Reading the interface between a minibinder and an AsnC family regulator

The target is an AsnC family transcriptional regulator from Alphaproteobacteria, possibly a single domain of it.

Target sequence: MTATLDTIDVRILEALQEDAGRSVADIAEIVGLTPSPCWRRIRRLETEGIIKRRSVQLDRRAIGLMFTAYLEVKIQPARKANYEKFESAIQSFKEVTEAATMTGPYDYLLKVVTPDIDSYNDFMYEKMIPLDVVGDFRTSVQIRNVKEGRGLPLNHIED

Starting binder sequence: SAEEQLKKDQAEGRRIVAELEKAFKKMAKEREAKSGGKVEVTVTPKAEGNEFSVDYKVRPKPEN

Co-folded model of the target and the binder:
Amino acid sequence: MTATLDTIDVRILEALQEDAGRSVADIAEIVGLTPSPCWRRIRRLETEGIIKRRSVQLDRRAIGLMFTAYLEVKIQPARKANYEKFESAIQSFKEVTEAATMTGPYDYLLKVVTPDIDSYNDFMYEKMIPLDVVGDFRTSVQIRNVKEGRGLPLNHIED
Amino acid sequence: SAEEQLKKDQAEGRRIVAELEKAFKKMAKEREAKSGGKVEVTVTPKAEGNEFSVDYKVRPKPEN
Repeated sequence: MTATLDTIDVRILEALQEDAGRSVADIAEIVGLTPSPCWRRIRRLETEGIIKRRSVQLDRRAIGLMFTAYLEVKIQPARKANYEKFESAIQSFKEVTEAATMTGPYDYLLKVVTPDIDSYNDFMYEKMIPLDVVGDFRTSVQIRNVKEGRGLPLNHIED
Repeated sequence: SAEEQLKKDQAEGRRIVAELEKAFKKMAKEREAKSGGKVEVTVTPKAEGNEFSVDYKVRPKPEN
């Protein structure tokens, strides 16, 4: 990572993380620039890969996704090819919204979002268990969402 | 109140975990039938009143 961000860059990023649909004119007004220099900064942030893409965040309950689980998976046998097979397979599982490799007794942590518990069990039975490489797993269920993600923190840059 | 919400969360968690345990035991029996090995399904932690996870552990079949 070679990015050097100044205070104006940080304020632009904060505005975009708050609302990715903001126009250049709106962002310029927020940060105290005219549109042309604001656009050039945004373009640079995109070209440098700091802004990867713009997306919308949906309310899971509003669209009927009422069940969220954190699934830890151990690969068996523990071979490089089996980890690669697992990682490839889960890319196609729409129910898996996040996946990471983990330290500890399990190899992966997945966030799985489904309409209900029956749908989660169907996902496990139809997609996860039939994978030849899935051994042990542990399911922990999100009961209540306590904090909604609002983007990445930027305060370590401000100085 | 935060105390009342915590009790509601814990009760919902116990209900959900019980349903998952039933489903995972059914999956475990089917895998055992195909593989001849054992699958252990446990609720963790057992000693606490707050049971929010279900473990599915595959045991290889003993050769002896």

The target site combines a helical surface, including Ile117, Tyr120, Met124 and Tyr125, with a strand running from Gly135 to Val141 and neighbors such as Phe67, Tyr106, Ile143 and Arg144. The binder meets it with its first helix and second strand. The binder has 64 residues, and every residue named with a higher number belongs to the target.

All structures and outcomes here are computed, and none has been tested experimentally. Each variant is built on and compared with the best design so far, and its substitutions are carried forward only where stated.

1. Problem: Helix residue Ala23 rests against the target's Asn121, while strand residue Asp55 hydrogen-bonds to Tyr106 and forms a salt bridge with Arg138. What does Ala23Leu + Asp55Glu do? Solution: The prediction is about level. Leu23 also reaches Tyr125, and Glu55 keeps the hydrogen bond and lies against Tyr106 but loses the salt bridge. Gains and losses may cancel.

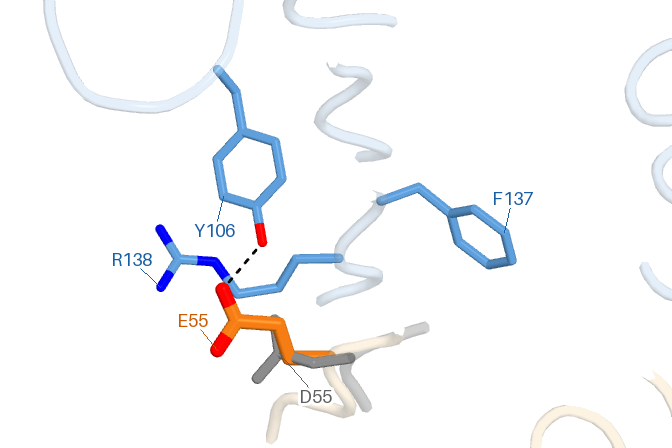
Asp55Glu near Tyr106, Phe137 and Arg138, with the old side chain gray, the new one orange and target residues blue. Dashes in these pictures mark polar contacts in a single prediction; some don't hold up in repeat predictions, and the text doesn't count them.

2. Problem: Gln5, early in the helix, lies against the target's Arg144. How does Gln5Met fare? Solution: It makes no real difference in silico. Methionine touches the same arginine, suggesting that this contact does not need glutamine's amide.

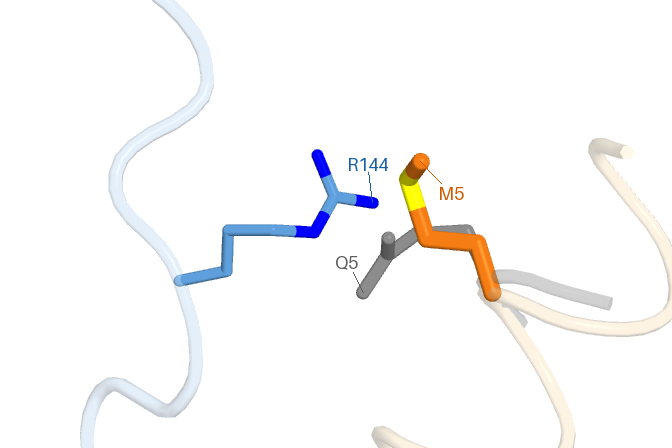
Gln5Met beside the target's Arg144.

3. Problem: Helix residue Ile16 contacts the target's Phe67 and Val141, and Asp55 engages Tyr106 and Arg138. What follows from Ile16Tyr + Asp55Glu? Solution: The variant outperforms the start in silico, and both substitutions are carried forward. Tyr16 adds Ile117 and Ile143 to its partners, while Glu55 behaves as in variant 1. A broad ring covering more of this hydrophobic patch is a plausible reason, though neither substitution is tested alone.

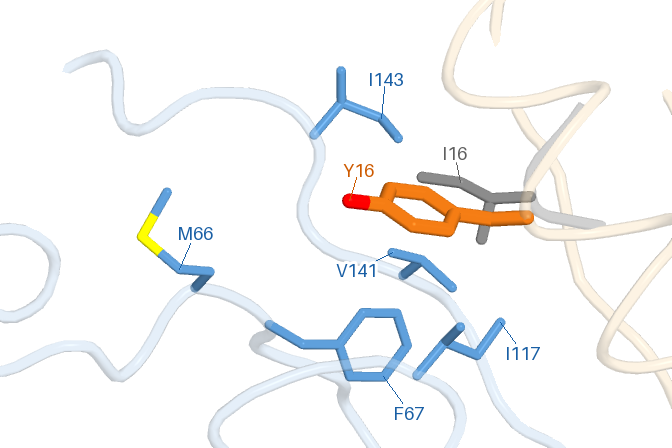
Ile16Tyr among the target's Met66, Phe67, Ile117, Val141 and Ile143.

4. Problem: Asp9, on the helix, touches the target's Ile143 and pairs with Arg144. Does Asp9Glu change anything? Solution: The model rates the two about equally. Glu9 keeps the salt bridge and packs against Arg144 too, while Gln5 and Glu12 lose their contacts. Either acid seems adequate.

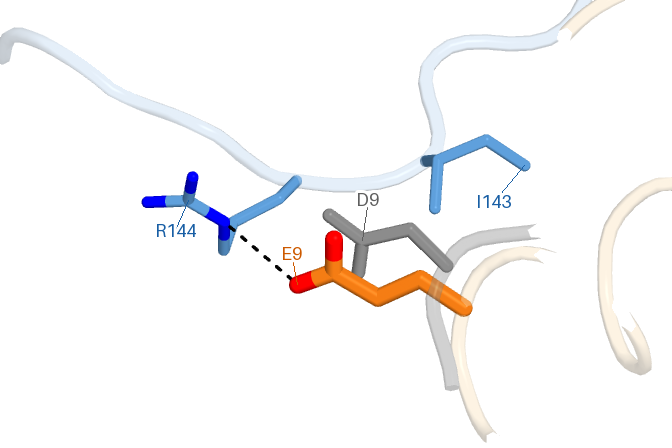
Asp9Glu with the target's Ile143 and Arg144.

5. Problem: Helix residue Glu19 rests on the target's Ile117, close to the likewise negative Asp118. What is the effect of Glu19Gln? Solution: The result is essentially unchanged. Gln19 keeps the Ile117 contact and removes the like-charge pairing, which apparently costs little.

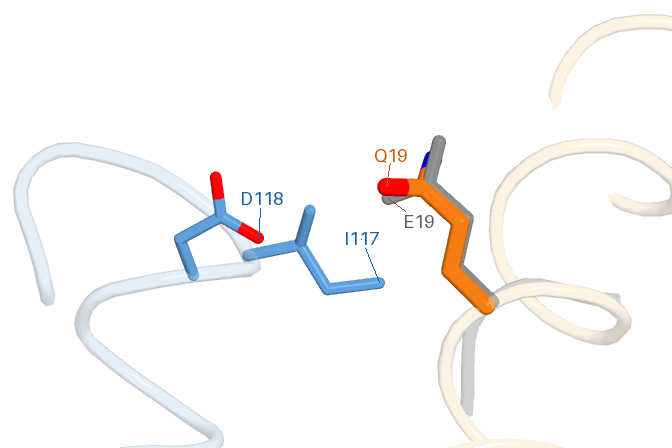
Glu19Gln near the target's Ile117 and Asp118.

6. Problem: Strand residue Lys57 lies against the target's Asp136. How does Lys57Arg compare? Solution: It ties in the prediction. Arg57 also lies against Asp136 without forming a salt bridge, so one long, positive side chain seems to serve much like the other.

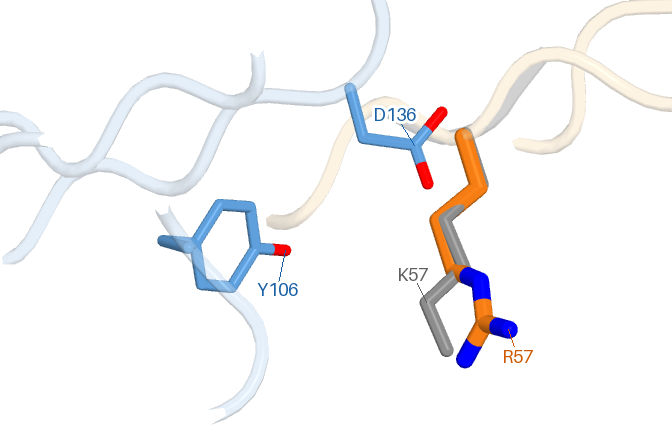
Lys57Arg near the target's Tyr106 and Asp136.

7. Problem: Val58, further along the strand, touches the target's Gly135 and hydrogen-bonds through its backbone to Asp136. What happens with Val58Pro? Solution: The variant is far less likely to bind, by the model. Pro58 holds no stable contact, and Arg31 loses its hydrogen bond to the backbone of Val134. Proline lacks a backbone NH and fits strands poorly, which probably loosens this end of the interface.

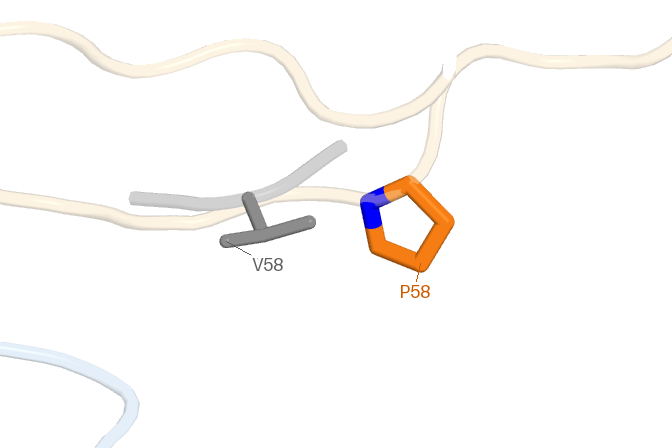
Val58Pro, with the old binder laid onto the new pose and no target residue close enough to draw.

8. Problem: Helix residue Met27 packs against the target's Met124 and Tyr125. Where does Met27Val land? Solution: It comes out behind in the prediction. Val27 touches Ile129 instead of those two, and Glu30 stops packing against Tyr125. The short, branched valine probably cannot cover the surface that a flexible methionine does.

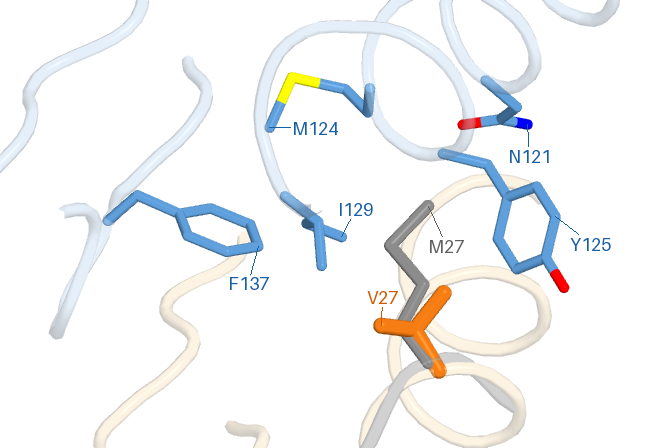
Met27Val amid the target's Asn121, Met124, Tyr125, Ile129 and Phe137.

9. Problem: Tyr16 covers the target's Phe67, Ile117, Val141 and Ile143, while strand residue Phe52 only grazes Thr139, Ser140 and Val141 in the present model. What comes of Tyr16Lys + Phe52Tyr? Solution: The pair underperforms in silico. Lys16 keeps every partner except Ile143, and Tyr52 touches Ile143 and makes a backbone hydrogen bond with Val141. Placing a charge on a hydrophobic patch may be the cost, but the two effects cannot be separated.

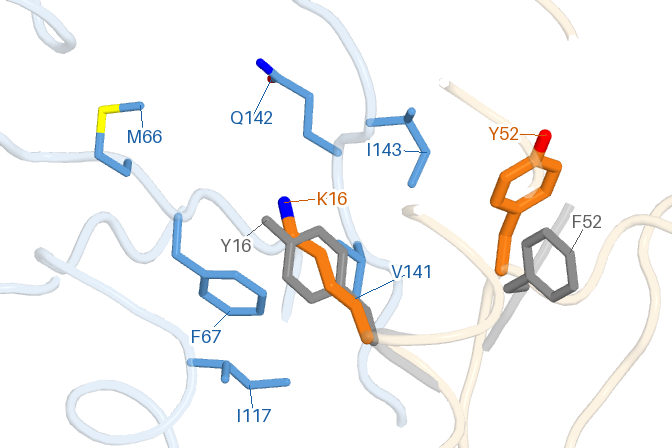
Tyr16Lys + Phe52Tyr with the target's Met66, Phe67, Ile117, Val141, Gln142 and Ile143.

10. Problem: Helix residue Glu30 leans on the target's Tyr125 and hydrogen-bonds to it. How does Glu30Asn do? Solution: The prediction hardly moves. The shorter Asn30 only brushes Tyr125, so that hydrogen bond appears dispensable.

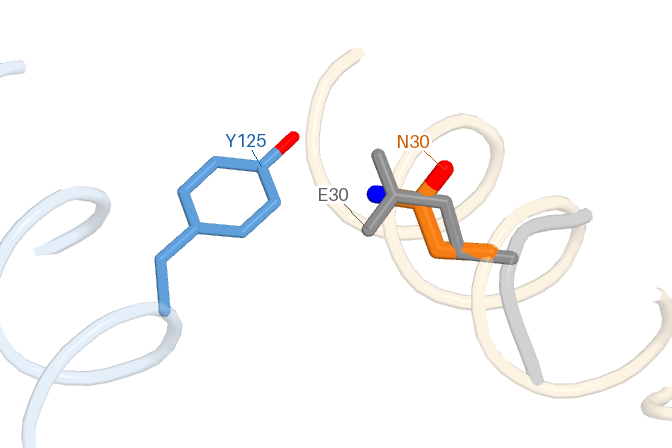
Glu30Asn beside the target's Tyr125.

11. Problem: Gln5 touches the target's Arg144, and Leu20, mid-helix, sits against Ile117, Tyr120 and Thr139. What does Gln5Phe + Leu20Ile bring? Solution: It is inferior by the score. Phe5 still touches Arg144, but Ile20 loses Tyr120. Branching nearer the backbone may suit this spot less well than leucine's shape does, although Phe5 could share the blame.

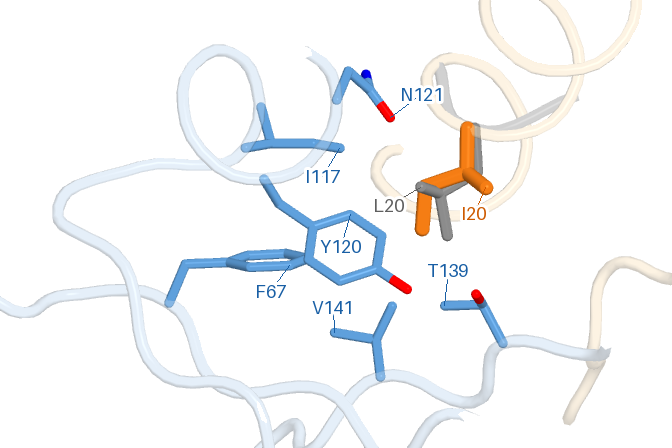
Leu20Ile among the target's Phe67, Ile117, Tyr120, Asn121, Thr139 and Val141.

12. Problem: Strand residue Val54 pairs backbone to backbone with the target's Thr139, and Val58 touches Gly135 and bonds to Asp136. What is the verdict on Val54Tyr + Val58Ala? Solution: It falls far behind in the prediction. Both backbone bonds survive, and salt bridges appear from Glu55 to Arg138 and from Arg59 to Asp136. However, Ala58 loses Gly135, and Tyr16 loses Ile117 and Ile143. A bulky Tyr54 might disturb the packing, or alanine might weaken the strand.

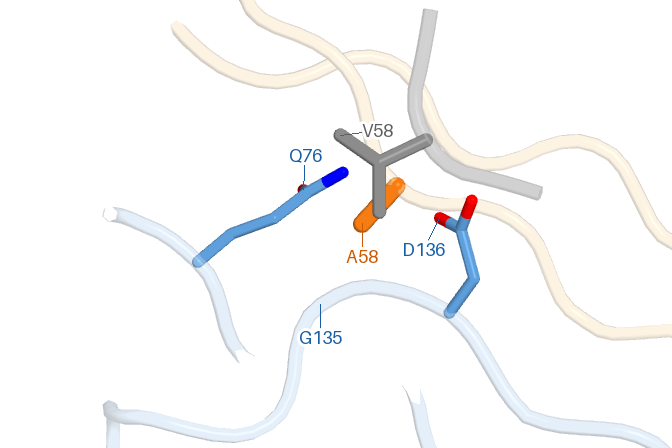
Val58Ala near the target's Gln76, Gly135 and Asp136.

13. Problem: Leu20 contacts the target's Ile117, Tyr120 and Thr139, while Glu55 hydrogen-bonds to Tyr106 and lies along Arg138. How does Leu20Asn + Glu55Val perform? Solution: It underperforms by a wide margin in silico. The model cannot place the binder with confidence, so no new contacts can be read. A polar amide in a largely hydrophobic spot and the removal of a hydrogen-bonding acid are both plausible causes.

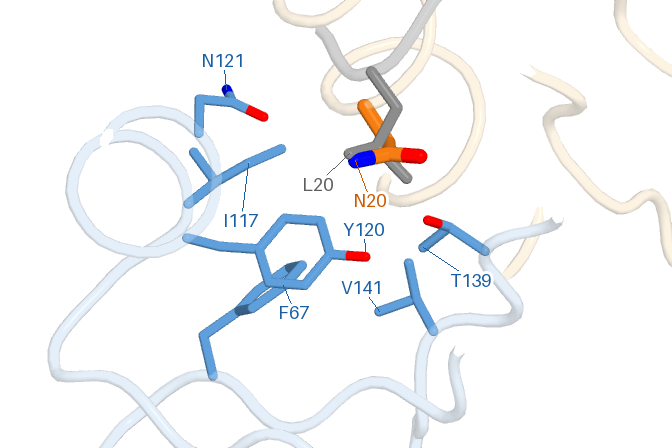
Leu20Asn with the target's Phe67, Ile117, Tyr120, Asn121, Thr139 and Val141.

14. Problem: Glu19 still sits on the target's Ile117, near Asp118. What does the charge reversal Glu19Arg do? Solution: The variant comes out about even. Arg19 keeps Ile117 and forms a salt bridge with Asp118. Perhaps water competes for these charges, leaving little net gain.

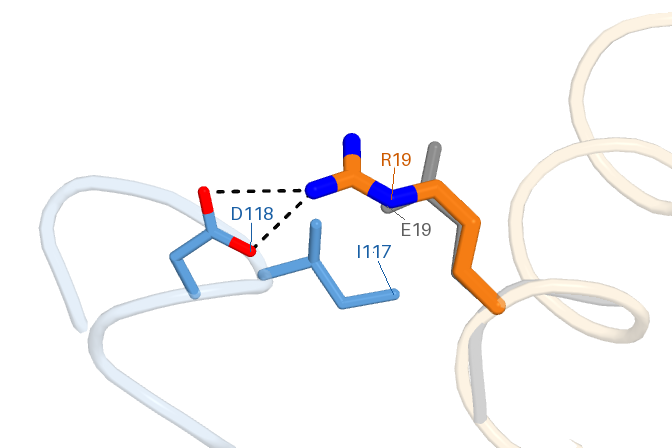
Glu19Arg near the target's Ile117 and Asp118.

15. Problem: Lys57 rests against the target's Asp136. What is the result of Lys57Leu? Solution: The variant is far more likely to bind, by the model, and becomes the best design so far. Leu57 still touches Asp136, and Arg59 now forms a salt bridge with that aspartate, while Gln5 loses Arg144 and both Glu12 and Tyr16 lose Ile143. Leucine may steady the strand or, unlike lysine and arginine, leave Asp136 free for Arg59. The contacts do not fully explain so large a gain.

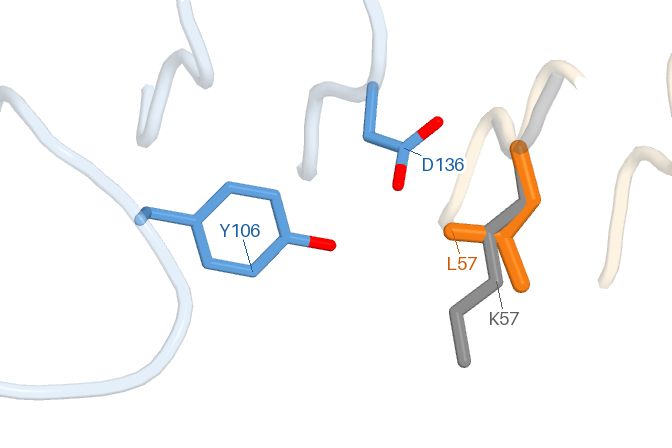
Lys57Leu near the target's Tyr106 and Asp136.

16. Problem: Glu19 retains its contact with the target's Ile117 and its closeness to Asp118. How does Glu19Asp compare? Solution: The two are on a par in silico. Asp19 keeps both features and adds a hydrogen bond to Asn121. Negative, neutral and positive side chains all seem acceptable here.

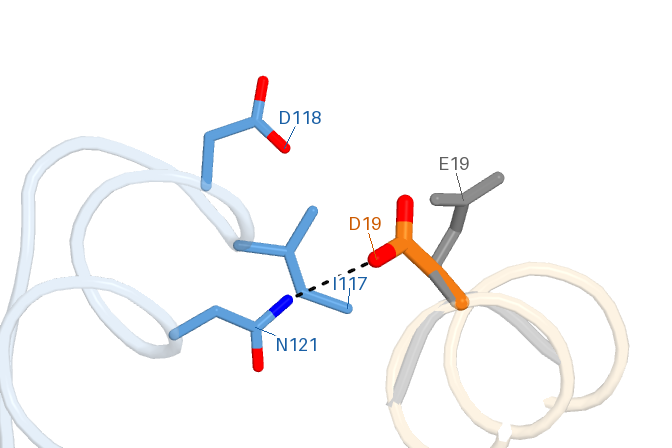
Glu19Asp with the target's Ile117, Asp118 and Asn121.

17. Problem: Gln5 now has no lasting target contact, while strand residue Tyr56 packs against the target's Phe137 and pairs with its backbone. What follows from Gln5Glu + Tyr56Arg? Solution: It is greatly inferior by the score. Glu5 stays clear of the target and Arg56 keeps both interactions, so the contacts do not explain the drop. A charge beside the nonpolar Phe137 is a reasonable but unproven suspect.

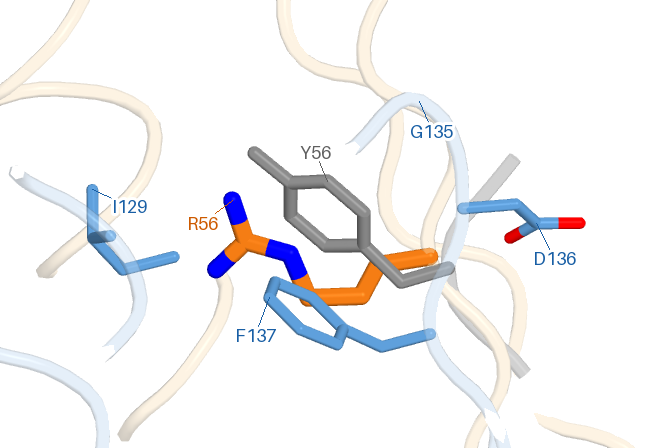
Tyr56Arg near the target's Ile129, Gly135, Asp136 and Phe137.

18. Problem: Asp9 engages the target's Ile143 and Arg144, and Tyr56 engages Phe137. Where does Asp9Glu + Tyr56Leu land? Solution: It draws level in the prediction. Glu9 keeps the salt bridge, and Leu56 keeps both the packing and the backbone bond with Phe137. Taken with variant 17, this suggests that position 56 needs hydrophobic bulk but not necessarily a ring.

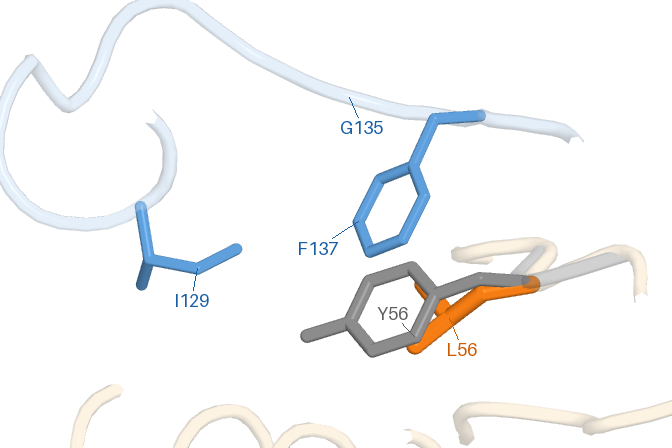
Tyr56Leu near the target's Ile129, Gly135 and Phe137.

19. Problem: Leu20 lies against the target's Ile117, Tyr120 and Thr139, and Glu55 hydrogen-bonds to Tyr106 and touches Arg138. What happens with Leu20Ser + Glu55Met? Solution: The variant comes out far behind in the prediction. Ser20 only skims Ile117 and Asn121, Met55 keeps Arg138 but loses the hydrogen bond, and Lys34 loses a salt bridge with Asp132. A small polar residue probably leaves leucine's space unfilled, but as in variant 13, both positions change together.

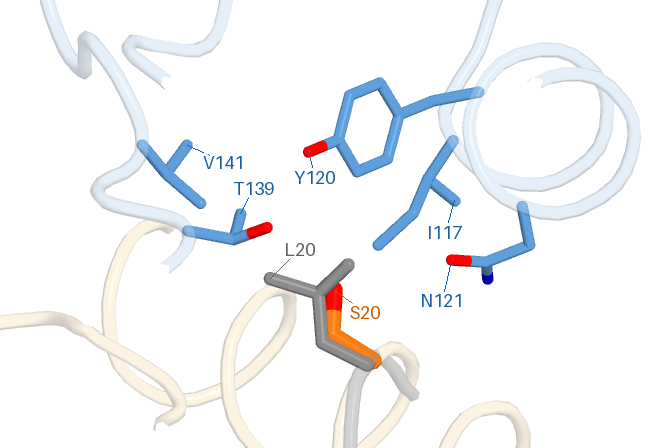
Leu20Ser among the target's Ile117, Tyr120, Asn121, Thr139 and Val141.

The best design overall is variant 15, which carries Ile16Tyr + Asp55Glu + Lys57Leu. It far outperforms the start in silico, and its interface is predicted with confidence.

Final binder sequence: SAEEQLKKDQAEGRRYVAELEKAFKKMAKEREAKSGGKVEVTVTPKAEGNEFSVEYLVRPKPEN

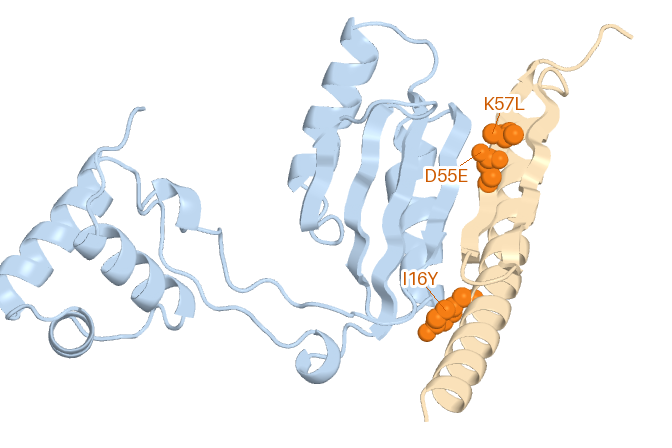
The final complex, with the target pale blue, the binder pale orange and side chains that differ from the start as orange spheres.

The predictions favor a binder that lays a strand along the target's strand and a hydrophobic helix face beside it. On the helix, they favor tyrosine at 16 over Phe67, Ile117 and Val141, leucine at 20 against Ile117, Tyr120 and Thr139, and methionine at 27 against Met124 and Tyr125. Phe24, never varied, adds packing on Tyr120, Phe137 and Thr139.

On the strand, positions 52, 54, 56 and 58 supply backbone hydrogen bonds. The predictions favor keeping valine at 54 and 58, an acid at 55 facing Tyr106 and Arg138, and tyrosine or leucine at 56. Leucine at 57, with Arg59 pairing with Asp136, gives the clearest gain from a single substitution. Position 9 accepts either acid opposite Arg144, while extra polar bonds at 19 and the hydrogen bond at 30 seem to matter little.

The clearest things to avoid are proline at 58 and valine at 27. Lysine at 16, isoleucine or a polar residue at 20, tyrosine at 54, a nonpolar residue at 55, arginine at 56 and alanine at 58 are also disfavored, though each appears only alongside another substitution.